Side-chain changes in a nanobody designed against glutaredoxin

The target was a glutaredoxin from the Terrabacteria group, with this sequence: MNRDASILVGLPNRVIIFTTDSCTFCVHAKSLLGKRGVVFEEVSLAAHPELQHELAGVTGLTSFPQIIVDGEILGGLNELRAADKDGTLAAWRAEQPGSTPATA

The starting nanobody, numbered sequentially along the chain, was: EVQLVESGGGVVQPGGSLRLSCAASGFLFSDYEMSWVRQAPGKGPEWVSSIDGGGDQTLYADSVKGRFTISRDNSKNTLYLQMNSLRPEDTALYYCARDVTFLDDYLDEEDLGHSSQGTLVTVSS

Here is the predicted structure of the unmutated complex.
Amino acid sequence: MNRDASILVGLPNRVIIFTTDSCTFCVHAKSLLGKRGVVFEEVSLAAHPELQHELAGVTGLTSFPQIIVDGEILGGLNELRAADKDGTLAAWRAEQPGSTPATA
Amino acid sequence: EVQLVESGGGVVQPGGSLRLSCAASGFLFSDYEMSWVRQAPGKGPEWVSSIDGGGDQTLYADSVKGRFTISRDNSKNTLYLQMNSLRPEDTALYYCARDVTFLDDYLDEEDLGHSSQGTLVTVSS
Repeated sequence: MNRDASILVGLPNRVIIFTTDSCTFCVHAKSLLGKRGVVFEEVSLAAHPELQHELAGVTGLTSFPQIIVDGEILGGLNELRAADKDGTLAAWRAEQPGSTPATA
Repeated sequence: EVQLVESGGGVVQPGGSLRLSCAASGFLFSDYEMSWVRQAPGKGPEWVSSIDGGGDQTLYADSVKGRFTISRDNSKNTLYLQMNSLRPEDTALYYCARDVTFLDDYLDEEDLGHSSQGTLVTVSS
């Protein structure tokens, strides 16, 4: 049975990105998701060092961004870029509401 | 004004090593992500590597991963690229850049941000 950490509760979107202040890699990650049409939720922890510590305890990551997909840890920008290159982001977009191949 | 000055380029045999430097001035260096970009003759600019302001996180293009190491010394306002196991396809003009916008391994000129003249690396026997 998966035990949800409190920081992950109530995050309904498939793709969640945790960010902090002065994080250029976070900007790159959001730009990539946006350019690929992937809907995501950003959760900024800039004002919440206690939640940054809690998140690190859950994910095992101490740097940002931290990207969660369907409740599972994907990783940071490096992992997102790899998922883009292997077609995973395109699959996420295709599974989103309003993604239909039959329009013209 | 923002100034970036590269050095350390040259001619080296395949399998060799070079260390590039980029001296920065005119801005608070430690606040900015810095990148290395290269451009082979007749080709568009190619993103090589980036490092965040604190030096904690690095990114590499697949073509250089495991062979190149980006680093920075914020006390000297200097960015570095250690290039090992060099190959003929690494031949290019190498330059450092601030504020590079990258989503793919190849860049348009508007993606380059604040960049400089570069230092030539030639890998040839």

All structures and outcomes described here came from computational predictions of the binding interface, and none was measured.

Trial 1 made the changes E33K/Q57V. Binder Glu33 had lain against target Phe25 and hydrogen-bonded to Thr24 and His28, while binder Gln57 had touched target Phe25 and Ser63 and bonded to the Phe64 backbone. Predicted binding was far worse than that of the start, which remained the working design. No reliable pose emerged. The charge reversal or the loss of the glutamine amide could each have broken hydrogen bonds.

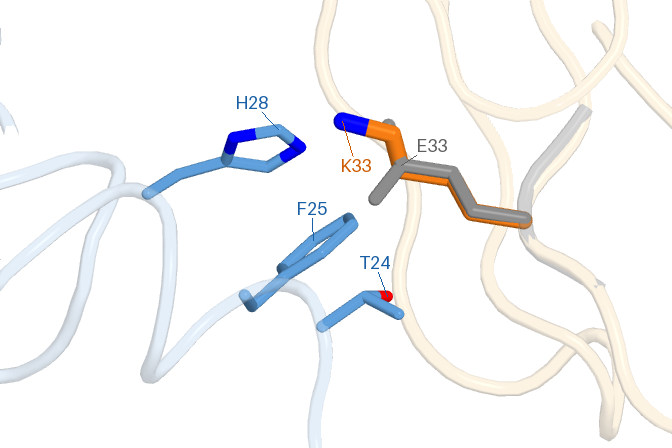
E33K overlaid on the earlier pose, with the old side chain gray, the new one orange, and target Thr24, Phe25 and His28 blue. These views use one predicted model apiece and draw its polar contacts as dashes; only those that persist from model to model count as bonds in the text.

Trial 2, D52Y, replaced a binder aspartate that rested against target Phe25. The variant showed much poorer predicted binding and could not be placed with confidence. An aromatic ring might seem a natural partner for phenylalanine, but there may have been no room for one here.

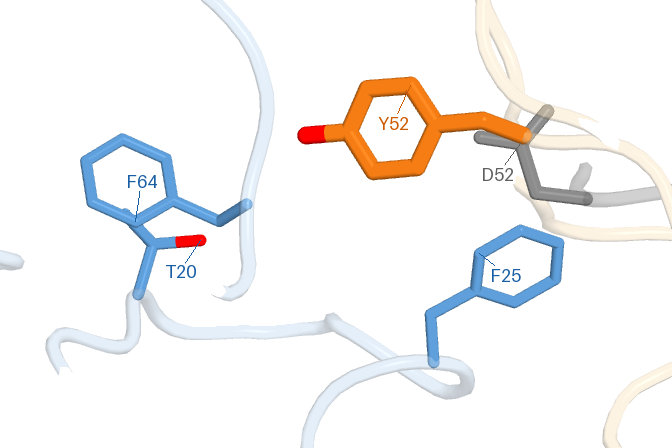
D52Y with target Thr20, Phe25 and Phe64.

Trial 3, D52L/L103W, changed the same aspartate along with binder Leu103, which touched target Ser31, Leu32 and Lys35. The pair was predicted to strongly disfavor complex formation. Its geometry was uncertain, so crowding by tryptophan and loss of the aspartate's polarity both remained possible causes.

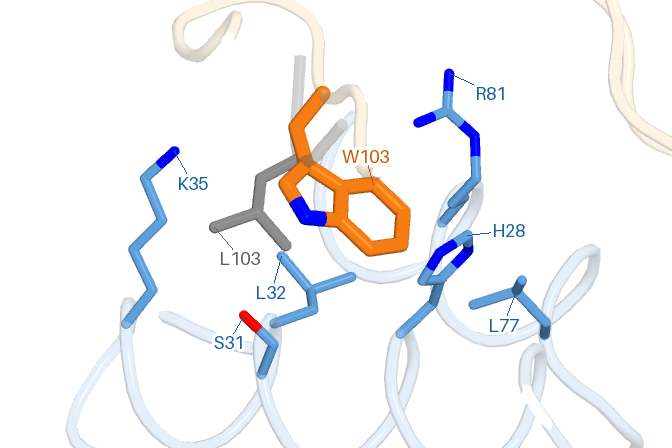
L103W with target His28, Ser31, Leu32, Lys35, Leu77 and Arg81.

Trial 4 was T58E/D104Y. Binder Thr58 had hydrogen-bonded through its backbone to target Asn78, and binder Asp104 had formed a salt bridge with target Arg36. Modeling suggested that the pair loosened binding, and gave no dependable pose. Tyrosine could not supply the negative charge for that bridge, a plausible cost, though the new glutamate may also have contributed.

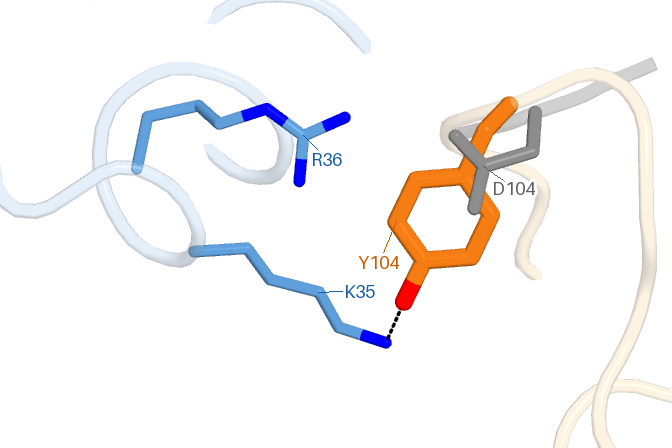
D104Y with target Lys35 and Arg36.

Trial 5, L103F/D104K, altered the binder leucine beside target Ser31, Leu32 and Lys35 and the aspartate paired with target Arg36. In the predictions it behaved as a severely compromised binder, with no settled position. Lysine may have been repelled by the basic target residues, and phenylalanine may have fitted poorly in the leucine's place.

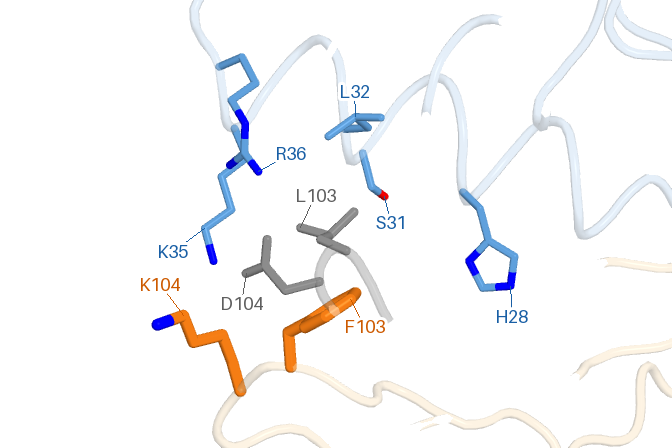
L103F/D104K overlaid on the earlier pose, with target His28, Ser31, Leu32, Lys35 and Arg36.

Trial 6, L59F, enlarged a binder leucine that sat among target Phe25, Leu77 and Asn78. Checked in silico, it looked like a major downgrade, and its contacts could not be assigned. Since both residues are hydrophobic, the likelier problem was the size and rigid shape of the ring.

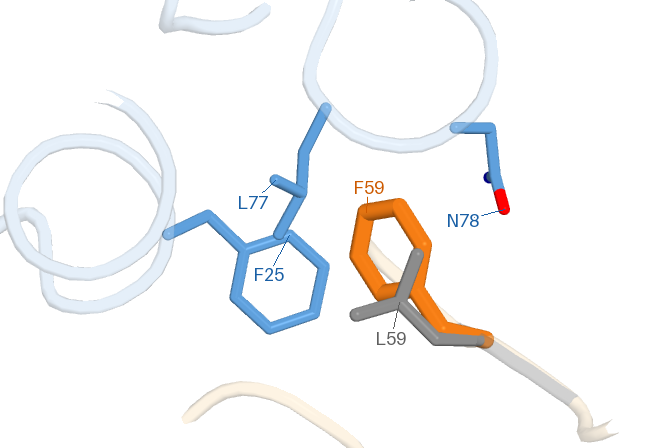
L59F overlaid on the earlier pose, with target Phe25, Leu77 and Asn78.

Trial 7 was Q57N/L107V. Binder Gln57 had reached target Phe25, Ser63 and the Phe64 backbone, whereas binder Leu107 had no persistent contact. Computed binding was worse than that of the working design, still the starting sequence. The pose was unresolved, but asparagine, one carbon shorter, may have held its amide too far from the target loop.

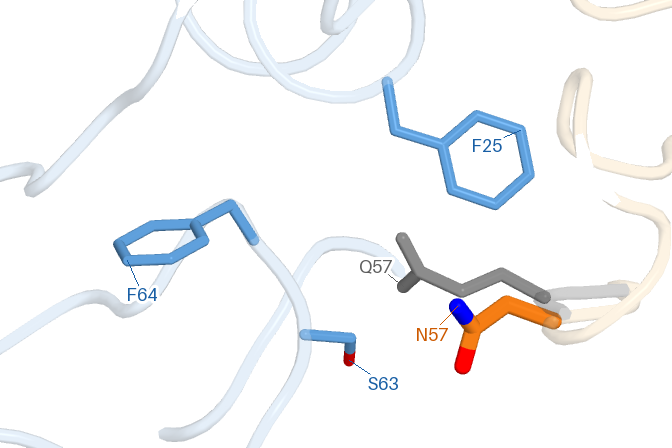
Q57N with target Phe25, Ser63 and Phe64.

Trial 8, L28T/T101Y, changed two binder residues that had no regular contact with the target. The variant showed better predicted binding and became the working design. Binder Thr28 stayed out of contact, while Tyr101 lay against target Val27 and His28. A hydrogen bond to target Thr24 now came from the binder's Gly53 backbone instead of Glu33, and binder Leu103 traded target Ser31 for Arg36. The ring probably helped by covering more of the helix, although the two changes were not separated.

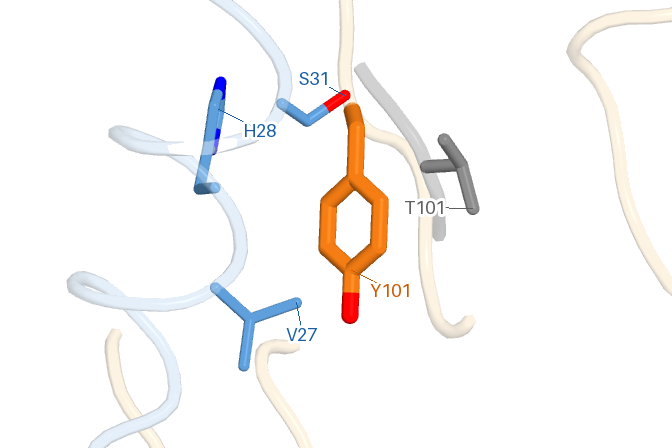
T101Y with target Val27, His28 and Ser31.

Trial 9 was E33S/F102L. Binder Glu33 had touched target Phe25 and hydrogen-bonded to His28, and binder Phe102 had leaned on target His28 and Arg81. The pair was expected to weigh heavily against complex formation, and no trustworthy structure resulted. Serine probably lacked the glutamate's reach, and leucine offered no aromatic face.

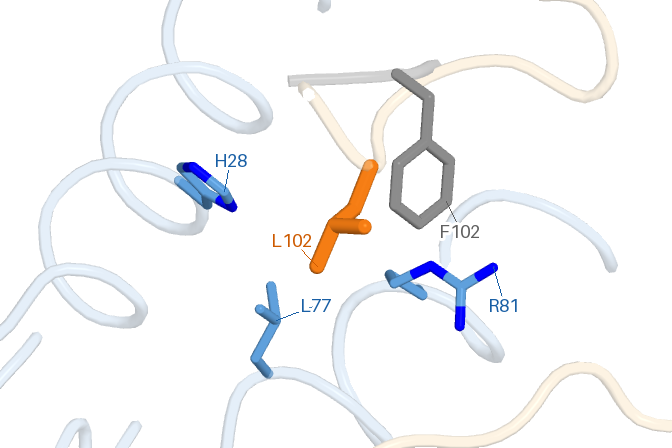
F102L with target His28, Leu77 and Arg81.

Trial 10, I51M/Y101S, replaced binder Ile51, which grazed target Phe25, and the tyrosine covering target Val27 and His28. The modeled complex suggested looser binding. Binder Met51 found no lasting partner, and Ser101 only brushed target His28 and Ser31. Binder Glu33 gained contact with target Thr24, but binder Asp52, Gly53 and Phe102 lost their respective contacts with target Phe25, Thr24 and Arg81. This fitted the idea that the tyrosine helped seat the wider interface.

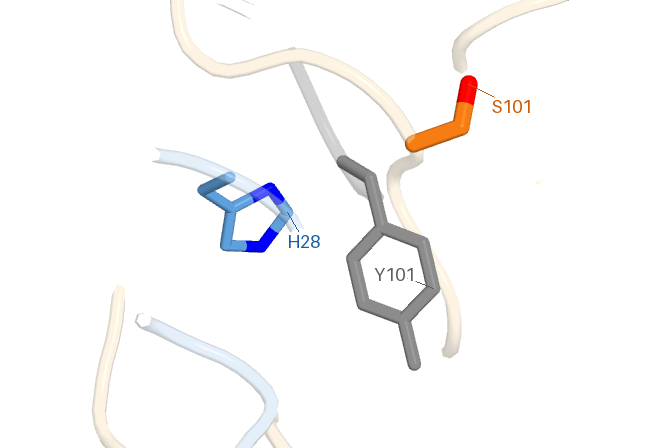
Y101S beside target His28, with the old binder overlaid on the new pose.

Trial 11 was Y32S/D105E. Binder Tyr32 had skimmed target Thr24, and binder Asp105 had formed salt bridges with target Arg81 and Lys85. The variant behaved computationally as an improved binder, and both changes were carried forward. Binder Ser32 still only skimmed target Thr24, and Glu105 made just a glancing contact with target Lys85. These contacts did not explain the gain.

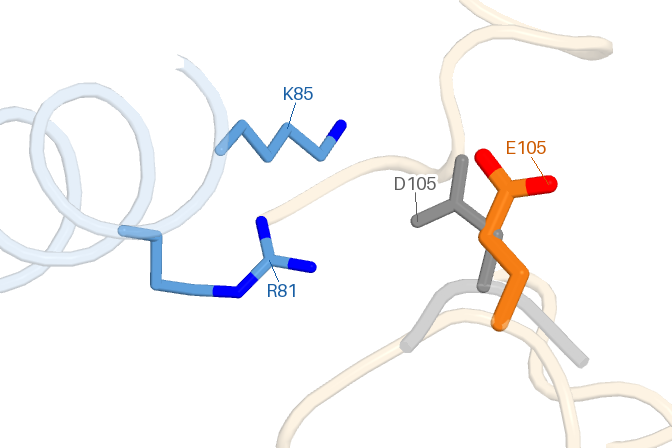
D105E with target Arg81 and Lys85.

Trial 12, D52V/F102Y, changed the binder aspartate against target Phe25 and binder Phe102, whose backbone by then hydrogen-bonded to target His28. In silico it looked like a steep downgrade, without a credible pose. Valine removed a charge and added branching, while tyrosine brought a hydroxyl that needed accommodating; either could have disturbed the fit.

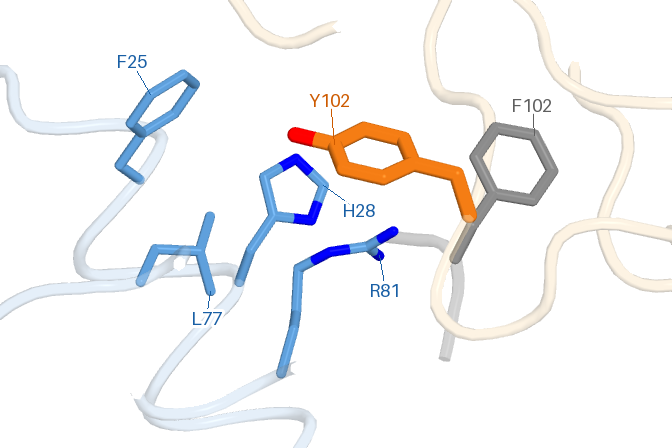
F102Y with target Phe25, His28, Leu77 and Arg81.

Trial 13, Y106E, replaced a binder tyrosine with no sustained target contact. Predicted binding was better than that of the working design, and the change was kept. Glu106 had no sustained contact either, but its neighbors shifted. The binder's backbone hydrogen bond to target His28 passed from Phe102 to Tyr101, and Phe102 settled against target Ser31 and Lys35. Binder Asp62 lost its bridge to target Lys85, and binder Leu103 left target Leu32. The benefit was presumably indirect, through loop shape or general attraction to a basic surface.

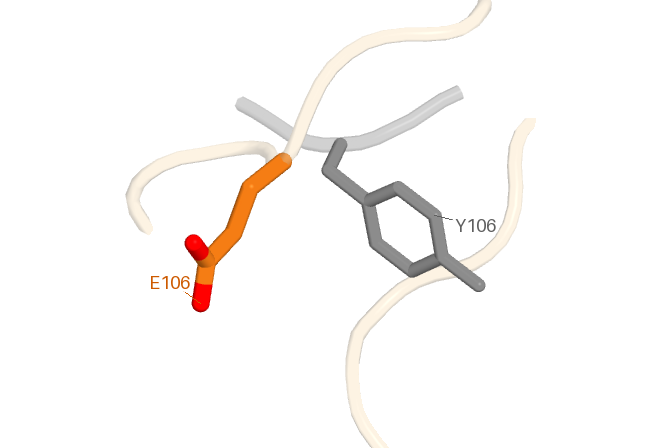
Y106E, with no target residue near enough to be drawn.

Trial 14 was Y101V/F102L. Binder Tyr101 had covered target Val27, His28 and Ser31, and binder Phe102 had covered target Ser31, Leu32 and Lys35. The changes were predicted to make complex formation far less favorable. No clear binding arrangement appeared, perhaps because two smaller aliphatic side chains could not span the same stretch of helix.

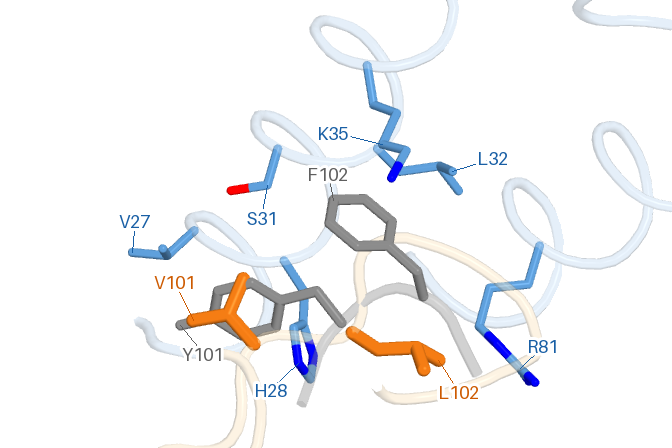
Y101V/F102L with target Val27, His28, Ser31, Leu32, Lys35 and Arg81.

Trial 15, T58L/F102D, altered the binder threonine whose backbone bonded to target Asn78 and the ring lying on target Ser31, Leu32 and Lys35. Modeling suggested much looser binding and left the pose in doubt. Aspartate could in principle have paired with the lysine, but a charge beside target Leu32 was probably a poor exchange for hydrophobic contact. The share due to T58L was unknown.

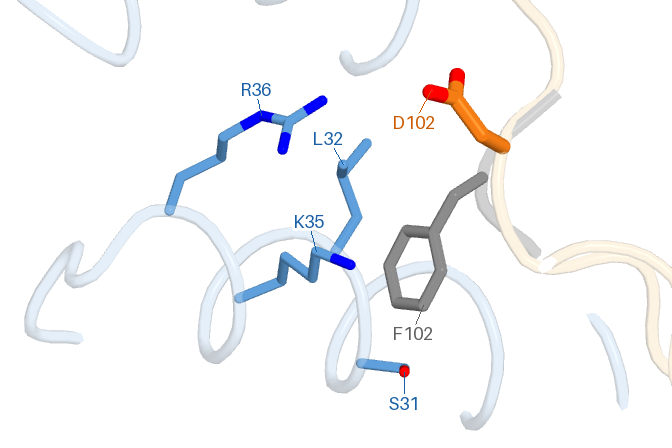
F102D overlaid on the earlier pose, with target Ser31, Leu32, Lys35 and Arg36.

Trial 16 was E33L/I51Y. Binder Glu33 had contacted target Phe25 and hydrogen-bonded to His28, while binder Ile51 had only just reached Phe25. The variant behaved in the model as a badly compromised binder and could not be positioned reliably. Leucine's side chain could not make the hydrogen bond, and tyrosine may have strained the nanobody's own packing.

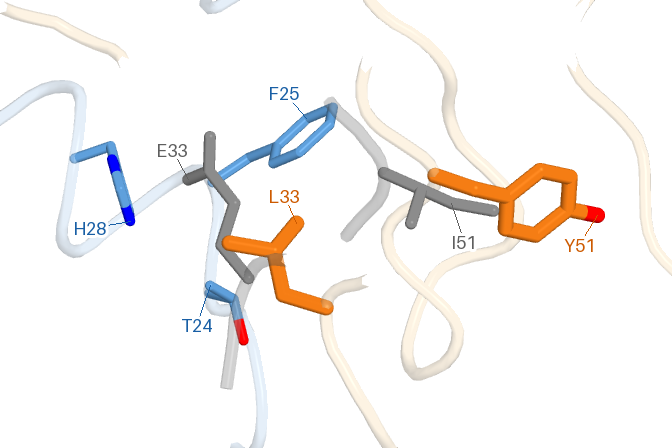
E33L/I51Y with target Thr24, Phe25 and His28.

Trial 17, E33L/F102V, repeated that glutamate change and replaced the binder ring on target Ser31, Leu32 and Lys35. The computational check pointed to a large downgrade. Binder Leu33 touched target Thr24 and Phe25 but not His28. Binder Val102 made only a backbone hydrogen bond to target His28, while Tyr101 lost that bond and its contact with target Ser31. Binder Leu103 moved from target His28 to Leu32 and Lys35, and binder Asp62 regained target Lys85. These replacements apparently could not make up for the lost carboxylate and ring.

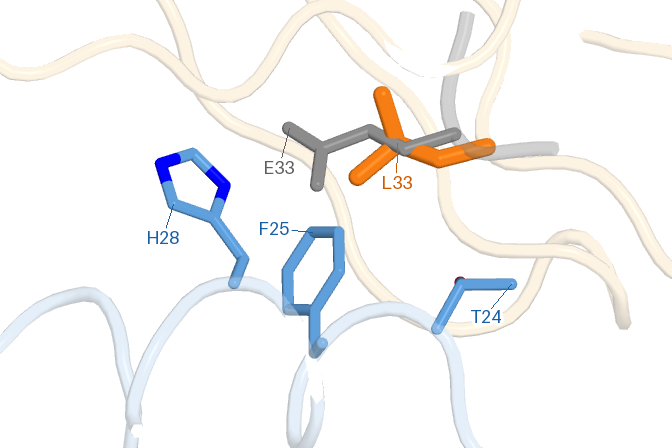
E33L with target Thr24, Phe25 and His28.

Trial 18, D52G/F102W, removed the binder side chain against target Phe25 and enlarged the ring on target Ser31, Leu32 and Lys35. The variant showed far poorer computed binding, with no convincing pose. Glycine may have left a gap or a floppier loop, and tryptophan may have been too broad.

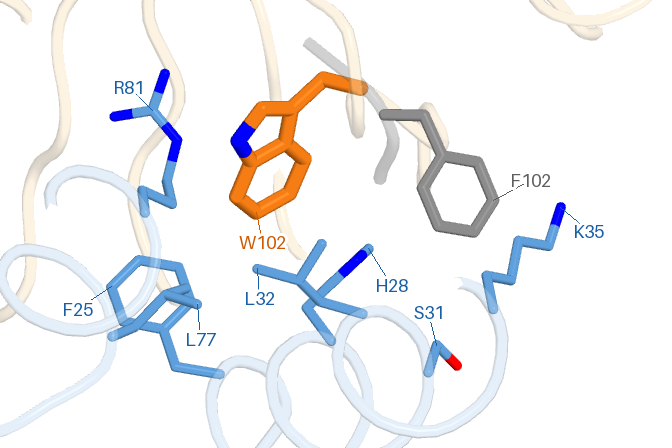
F102W with target Phe25, His28, Ser31, Leu32, Lys35, Leu77 and Arg81.

Trial 19, Y101M/F102N, replaced the two binder rings that together covered target Val27, His28, Ser31, Leu32 and Lys35. The pair was predicted to disfavor complex formation sharply. Binder Met101 merely brushed target His28, and Asn102 scarcely reached target Lys35. Binder Gly53, Leu103 and Asp104 lost contacts with target Thr24, Arg81 and Lys85, respectively. Binder Glu33 recovered its bond to target Thr24, and Asp62 its bridge to target Lys85, but these seemed small compensation for uncovering the helix.

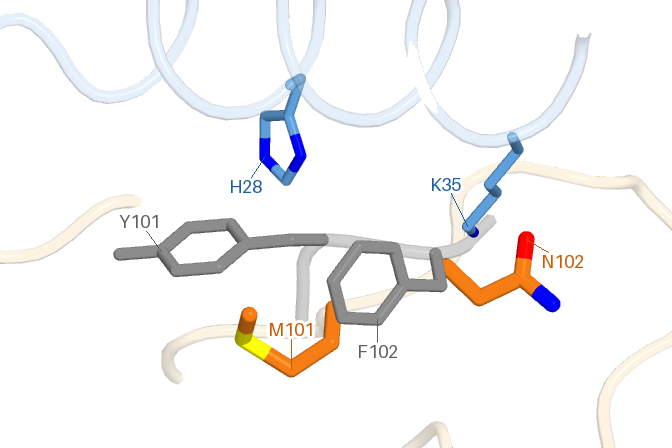
Y101M/F102N with target His28 and Lys35, the old binder overlaid on the new pose.

The best design overall was the one from trial 13, carrying L28T/Y32S/T101Y/D105E/Y106E. It was predicted to bind far better than the start, and its interface was modeled with confidence. Its sequence was: EVQLVESGGGVVQPGGSLRLSCAASGFTFSDSEMSWVRQAPGKGPEWVSSIDGGGDQTLYADSVKGRFTISRDNSKNTLYLQMNSLRPEDTALYYCARDVYFLDEELDEEDLGHSSQGTLVTVSS

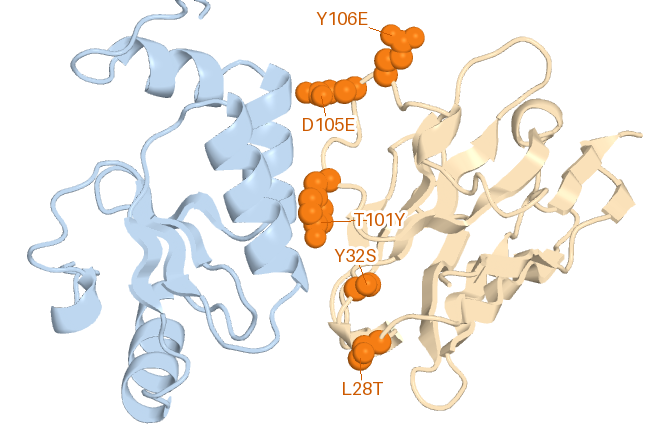
The final complex, with the target pale blue, the binder pale orange and side chains that differ from the start as orange spheres.

Around target Phe25, the predictions favored a close fit from the original side chains: binder Glu33 to hydrogen-bond with target His28, a short aspartate at 52, a glutamine at 57 long enough to reach the target Phe64 backbone, and leucine at 59 against target Leu77 and Asn78. The backbones of binder Gly53 and Thr58 bonded to target Thr24 and Asn78, and binder Trp47 rested on target Arg81. The clearest changes to avoid were D52Y and L59F, each very costly alone. Variants with leucine, valine or glycine at 52 also fared badly, so bulk may not have been the only constraint there.

Along the target helix from Val27 to Lys35, the predictions favored tyrosine at binder position 101 and phenylalanine at 102, with Leu103 against target His28 and Arg81. Every variant that replaced one of these, or Glu33, fared worse, including those with other aromatics, though each carried a second change.

Toward the target's basic residues, the predictions favored an acidic run at binder positions 104 to 106. In the final model Asp104 paired with target Arg81 and Lys85, and Glu105 with target Arg36, the reverse of the starting partners, while Glu106 helped without steady contact. The predictions thus argued for keeping this loop negatively charged and avoiding a basic residue at 104, even where individual salt bridges shifted.